# Fitting a nanobody to a DUF6174 domain

A surface that mixes oily side chains, charges and exposed backbone poses a chemical problem: a binder must cover the nonpolar parts without leaving polar groups buried and unpaired. The site considered here, on the DUF6174 domain-containing protein of Leptothrix ochracea, is such a surface, built mostly from loops and helices. The binder is a nanobody of 124 residues.

Target sequence: MKPIHGWAFSTLLFLLTSCGGSAAPAVPPTTWPAVTDRASAGARWAALGIRSYRFTLHTTCFCLPEEDIVITVQSGSMVSAIYALSGQAVPASRVSTLVATSVEGLLALIDSAAARPAAVLNVTYHPSLGYPQSMYIDWVQNMADDEFGYTVVNLTML

Starting nanobody: QVQLVESGGGLVQPGGSLRLSCAASGFTIDDYSMAWFRQAPGKEREGVSWLAGFIGFATYVDSVKDRFTISRHNANNTVYLQMNMLKPEDTAIYYCAAKEGLGLNSDESKYKYWGQGTQVTVSS

All structures and effects here come from a model's prediction of the interface, not from measurement. Numbering is sequential along each chain and follows no antibody scheme. Each step mutates the best binder so far, called the reference, and is compared with it.

## CDR3 and the target's loops

Step 1 combines D to A at position 30 with S to T at position 106. The predicted verdict is weaker binding. Binder D30 forms a salt bridge with target R116, whereas alanine offers only a backbone hydrogen bond. Threonine keeps the backbone bond to target F62 and the contact with C63, but loses L64. Either mutation could be responsible, and neither is kept.

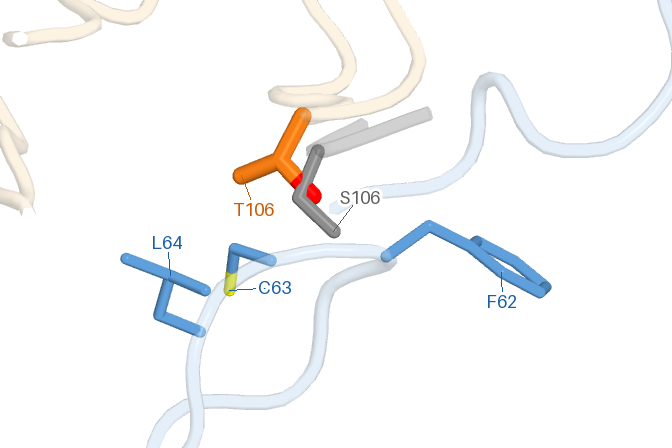
S to T at position 106 beside target F62, C63 and L64, with the old side chain gray, the new one orange and target residues blue. Dashes in these pictures mark polar contacts in a single prediction; the text goes by what most predictions agree on, which may be fewer bonds.

Step 2 makes S to I at position 106. Taken alone, this variant is predicted to bind about as tightly as the reference. Like serine, isoleucine bonds through its backbone to target F62 and lies against C63 and L64. The position appears to tolerate a larger nonpolar group, but the starting design remains the reference.

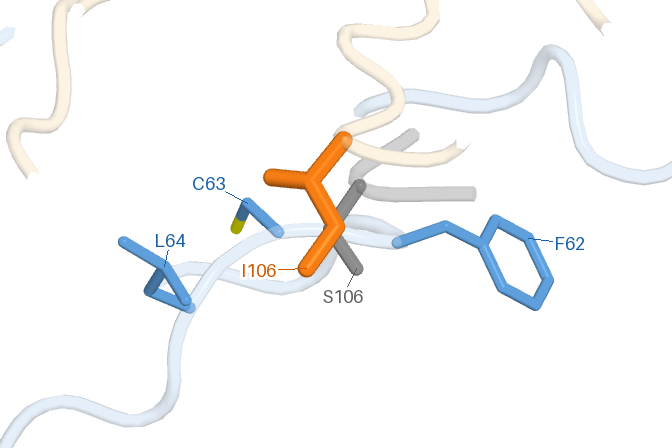
S to I at position 106, with target F62, C63 and L64.

Step 3 makes N to I at position 105. Predicted recognition of the target is far poorer than in the reference. Binder N105 rests against target F62 and hydrogen bonds to the backbone of D145. An isoleucine side chain cannot form that bond, which is a plausible cause, although the variant cannot be placed reliably enough to inspect.

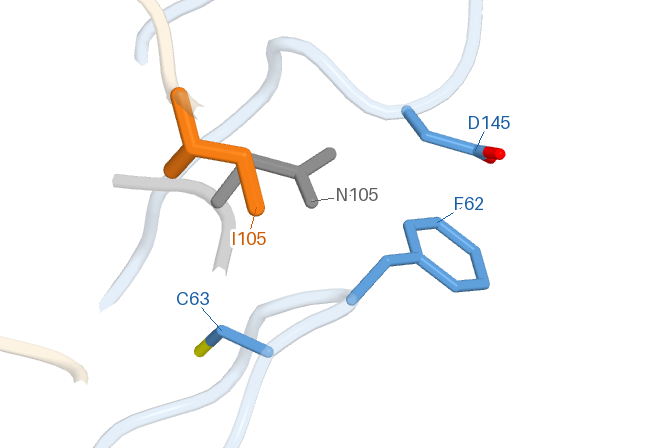
N to I at position 105, with target F62, C63 and D145.

Step 4 makes N to V at position 105. Computed binding worsens greatly, again with no dependable arrangement of the complex. Valine is smaller than isoleucine, so excess size is an unlikely explanation. Both are nonpolar and branch next to the backbone, suggesting that asparagine's amide or its shape is needed. N105 stays.

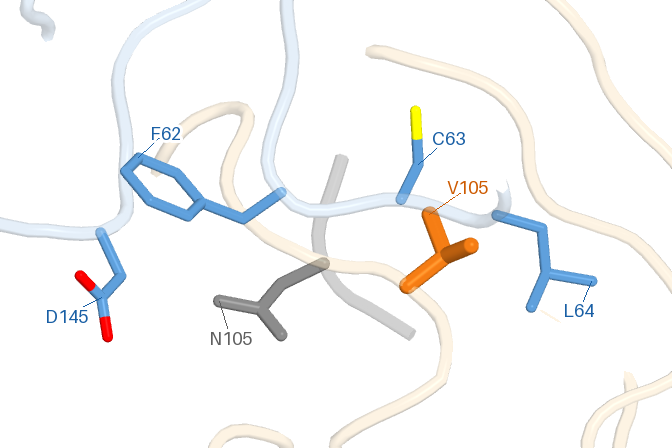
N to V at position 105, laid onto the earlier design's pose, with target F62, C63, L64 and D145.

Step 5 combines G to I at position 103 with L to V at position 104. This variant is expected to bind far less tightly than the reference, and its position on the target is uncertain. In the reference, the G103 backbone bonds to target D146, while binder L104 covers target C61 and C63 and pairs with the F62 backbone. Replacing glycine may strain the loop, and shortening leucine may uncover the cysteines, but the effects cannot be separated. Both mutations are dropped.

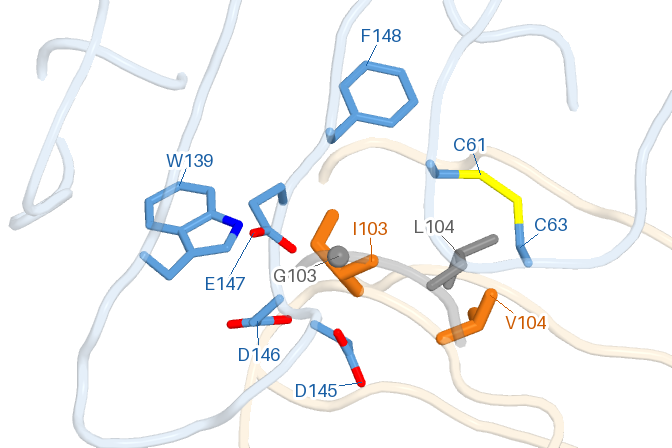
G to I at position 103 and L to V at position 104, with target C61, C63, W139 and D145 through F148.

## Around target R116 and W139

Step 6 makes L to R at position 102. Modelled recognition is about equal to that of the reference, which is retained. Arginine preserves leucine's contact with target W139 and adds a backbone hydrogen bond to D146, but brings a positive charge close to target R116. Backbone pairings with target T97 and F62 also disappear. The gains and losses may cancel.

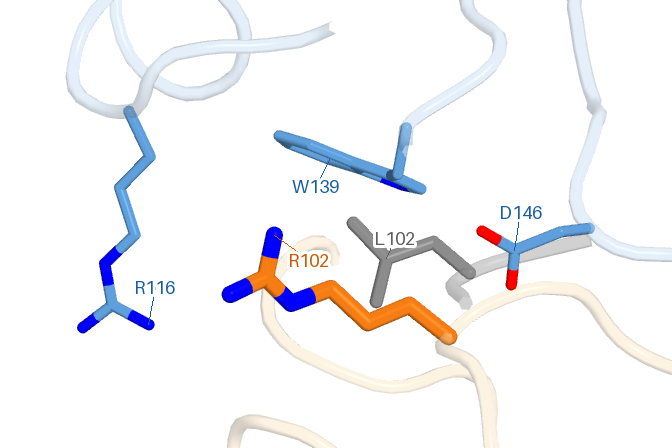
L to R at position 102, with target R116, W139 and D146.

Step 7 makes D to W at position 31. The predicted verdict is much weaker binding. Binder D31 forms a salt bridge with target R116, and tryptophan replaces its small charged group with a large neutral ring system. No trustworthy complex emerges, so the added bulk may matter as much as the lost charge, or more. Aspartate stays.

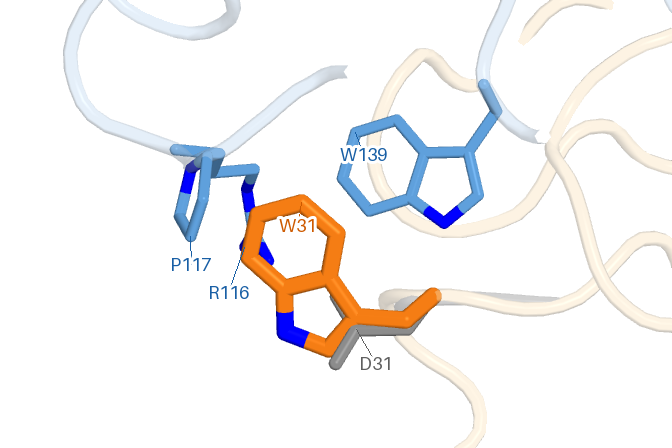
D to W at position 31, laid onto the earlier design's pose, with target R116, P117 and W139.

Step 8 makes L to F at position 102. On its own, this mutation is predicted to tighten binding. Where leucine meets only target W139, phenylalanine also reaches R116 and I137. A flat, neutral ring can lie against both tryptophan and arginine without the repulsion a second arginine brings, which may outweigh the lost bond from binder G103 to target D146. This variant becomes the reference.

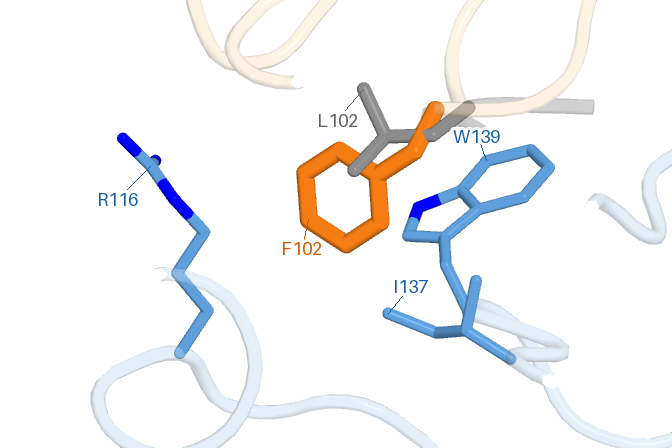
L to F at position 102, with target R116, I137 and W139.

## Around target C61, C63 and L64

Step 9 combines T to I at position 59 with S to Y at position 106. Predicted recognition is far poorer than in the reference. Isoleucine keeps threonine's contact with target C63 and adds L64. Tyrosine also touches both, but the backbone bond from position 106 to target F62 is gone. That loss is a possible cause, though neither mutation is isolated. Both are discarded.

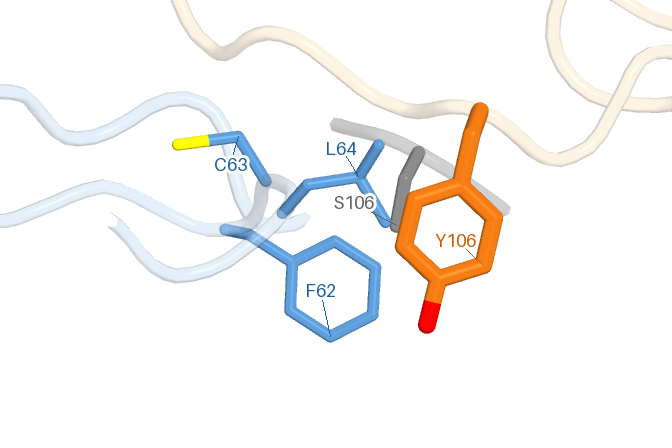
S to Y at position 106, with target F62, C63 and L64.

Step 10 makes F to M at position 57. Computed binding worsens sharply. The phenylalanine ring sits among target T59, L98, V99 and F148. Methionine gives up L98 and V99 for target C61 and C63, and neighbouring binder A58 loses its backbone pairing with target T97. A rigid ring probably braces this part of CDR2 better than a flexible chain does. The reference is unchanged.

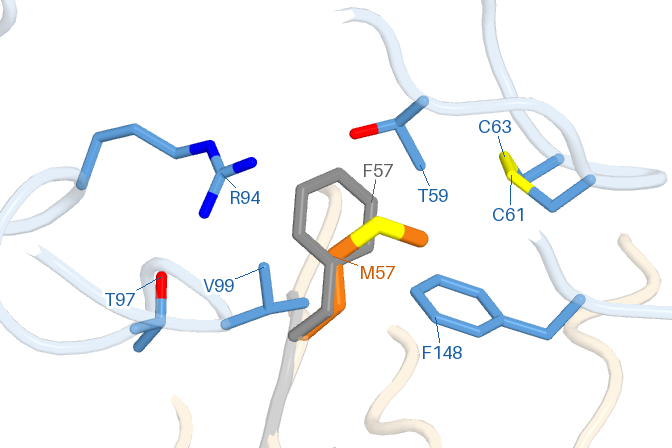
F to M at position 57, with target T59, C61, C63, R94, T97, V99 and F148.

Step 11 combines F to Y at position 57 with S to I at position 106. Together they are predicted to give tighter binding than the reference. Tyrosine keeps the ring's contacts, extends to target C61, C63 and R94, and hydrogen bonds to E66 and R94. Isoleucine preserves serine's contacts, and binder T59 gains a bond to the backbone of target L64. The neutral result of step 2 points toward tyrosine as the main contributor, although that comparison uses an earlier reference. Both mutations are carried forward.

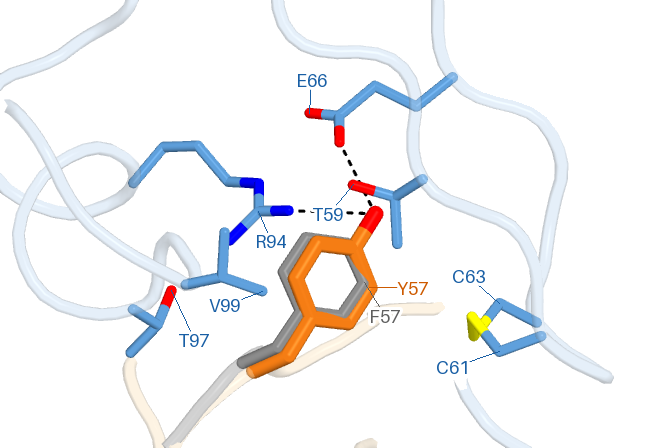
F to Y at position 57, with target T59, C61, C63, E66, R94, T97 and V99.

Step 12 combines T to Y at position 59 with I to M at position 106. Modelled recognition falls far below that of the reference, and the binder has no reliable placement. Binder T59 and I106 both contact target C63 and L64, so a bulky ring and a longer chain may crowd the same short stretch. The share of each is unknown, and neither is kept.

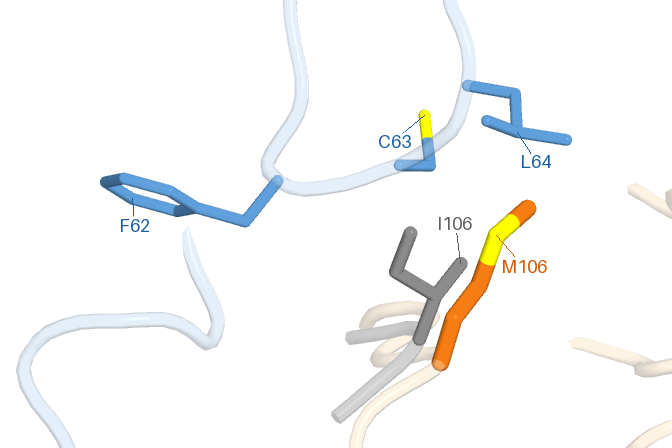
I to M at position 106, with target F62, C63 and L64.

## CDR2 along target R94 to V99

Step 13 combines G to Y at position 56 with L to I at position 104. The predicted verdict is a large loss of binding. Glycine only grazes target T97 and L98, whereas tyrosine lies on S96 and T97 and pairs with the V99 backbone. Position 104 still touches target C63. However, binder Y57 and A58 lose their hydrogen bonds to target R94, and A58 its pairing with T97. The new contacts seem to displace more useful ones, and the pair is set aside.

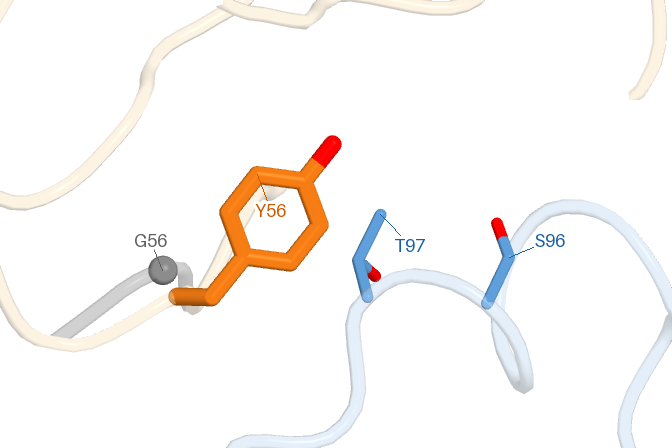
G to Y at position 56, with target S96 and T97.

Step 14 makes A to Q at position 58. Taken alone, this variant is expected to bind far less tightly than the reference. Glutamine still touches target T97, but alanine's backbone bonds to R94 and T97 vanish, as does the bond from binder Y57 to target R94. A small side chain probably lets the backbones approach closely. Alanine stays.

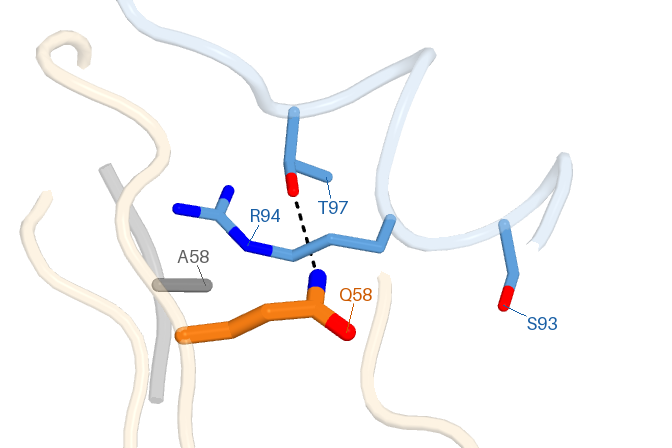
A to Q at position 58, with target S93, R94 and T97.

## Along target L109 to R116

Step 15 combines D to W at position 31 with I to F at position 106. Predicted recognition is far poorer than in the reference, with no credible pose to examine. The mutations replace a salt bridge partner of target R116 and a residue lying on target C63 and L64. Step 7 suggests that tryptophan could suffice for the loss, so little is learned about phenylalanine. Neither is retained.

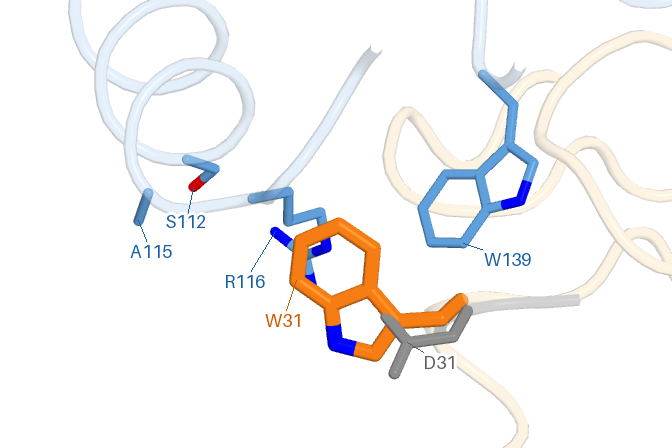
D to W at position 31, laid onto the earlier design's pose, with target S112, A115, R116 and W139.

Step 16 makes F to G at position 54. Computed binding improves. Phenylalanine covers target L109, S112, A113 and R116, while glycine merely brushes R116, but binder I55 takes over S112 and A113. Removing the ring may let the loop settle with I55 against the helix. The contacts explain the gain only partly, since binder D31 loses its salt bridge to target R116 and binder Y57 its bond to target E66. This variant becomes the reference.

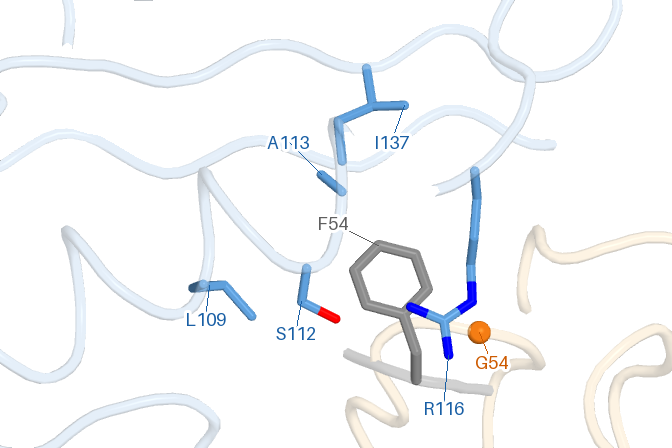
F to G at position 54, with target L109, S112, A113, R116 and I137.

Step 17 makes D to N at position 30. By itself, this mutation is predicted to loosen binding. Asparagine has nearly the shape of aspartate but no charge, and the salt bridge to target R116 fades to a glancing contact. Charge therefore seems to be what counts, consistent with step 1. Aspartate is kept.

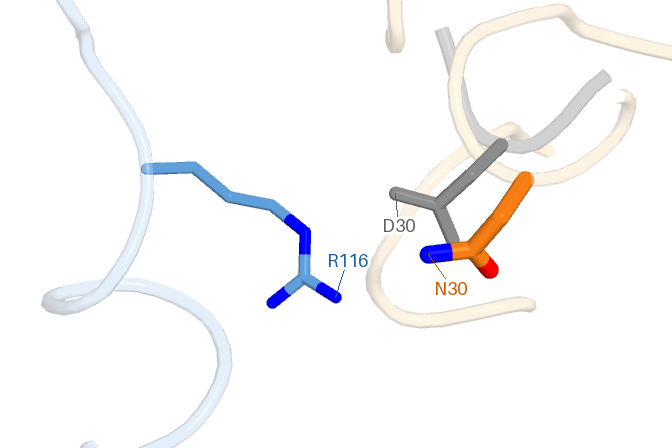
D to N at position 30, with target R116.

Step 18 makes I to Y at position 55. Modelled recognition is far poorer than in the reference. Isoleucine spans target L109, S112, A113, W139 and F148. Tyrosine meets A108, L109 and S112, leaving A113 and both aromatic residues behind. It apparently fits this nonpolar patch poorly, and the return of the binder's D31 salt bridge does not compensate. Isoleucine stays.

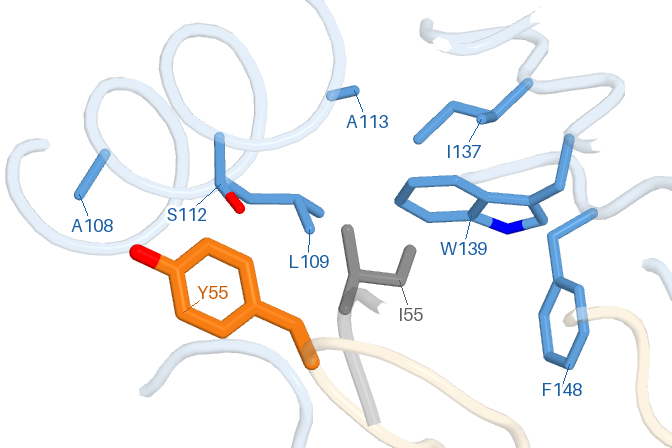
I to Y at position 55, with target A108, L109, S112, A113, I137, W139 and F148.

## The whole interface

The best design is the reference established in step 16, which is predicted to bind far better than the start and has a confidently modelled interface. It carries F to G at position 54, F to Y at position 57, L to F at position 102 and S to I at position 106.

Final nanobody: QVQLVESGGGLVQPGGSLRLSCAASGFTIDDYSMAWFRQAPGKEREGVSWLAGGIGYATYVDSVKDRFTISRHNANNTVYLQMNMLKPEDTAIYYCAAKEGFGLNIDESKYKYWGQGTQVTVSS

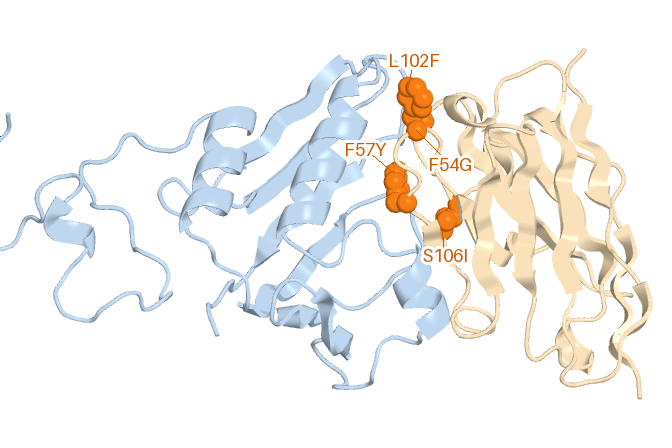
The final complex, with the target pale blue, the binder pale orange and side chains that differ from the start as orange spheres.

The predictions favor a nonpolar core in which binder I55 joins the target's helix to W139 and F148, with glycine beside it at position 54. They favor aromatic rings at position 57, against target C61, C63, V99 and F148, and at position 102, against target R116 and W139. Binder L104 and I106 cover target C63, although serine does about as well at 106 where compared directly, and both it and isoleucine keep the backbone bond to target F62.

Around this core, the predictions favor a negative charge at position 30 for target R116, asparagine at 105 for the backbone of target D145, and a small residue at 58 beside target R94. They disfavor tryptophan at 31, tyrosine at 55, methionine at 57 and branched nonpolar residues at 105. Larger residues at 56, 59 and 103 are also suspect, though tested only in pairs. Across the site, they warn against adding bulk at the expense of existing backbone hydrogen bonds.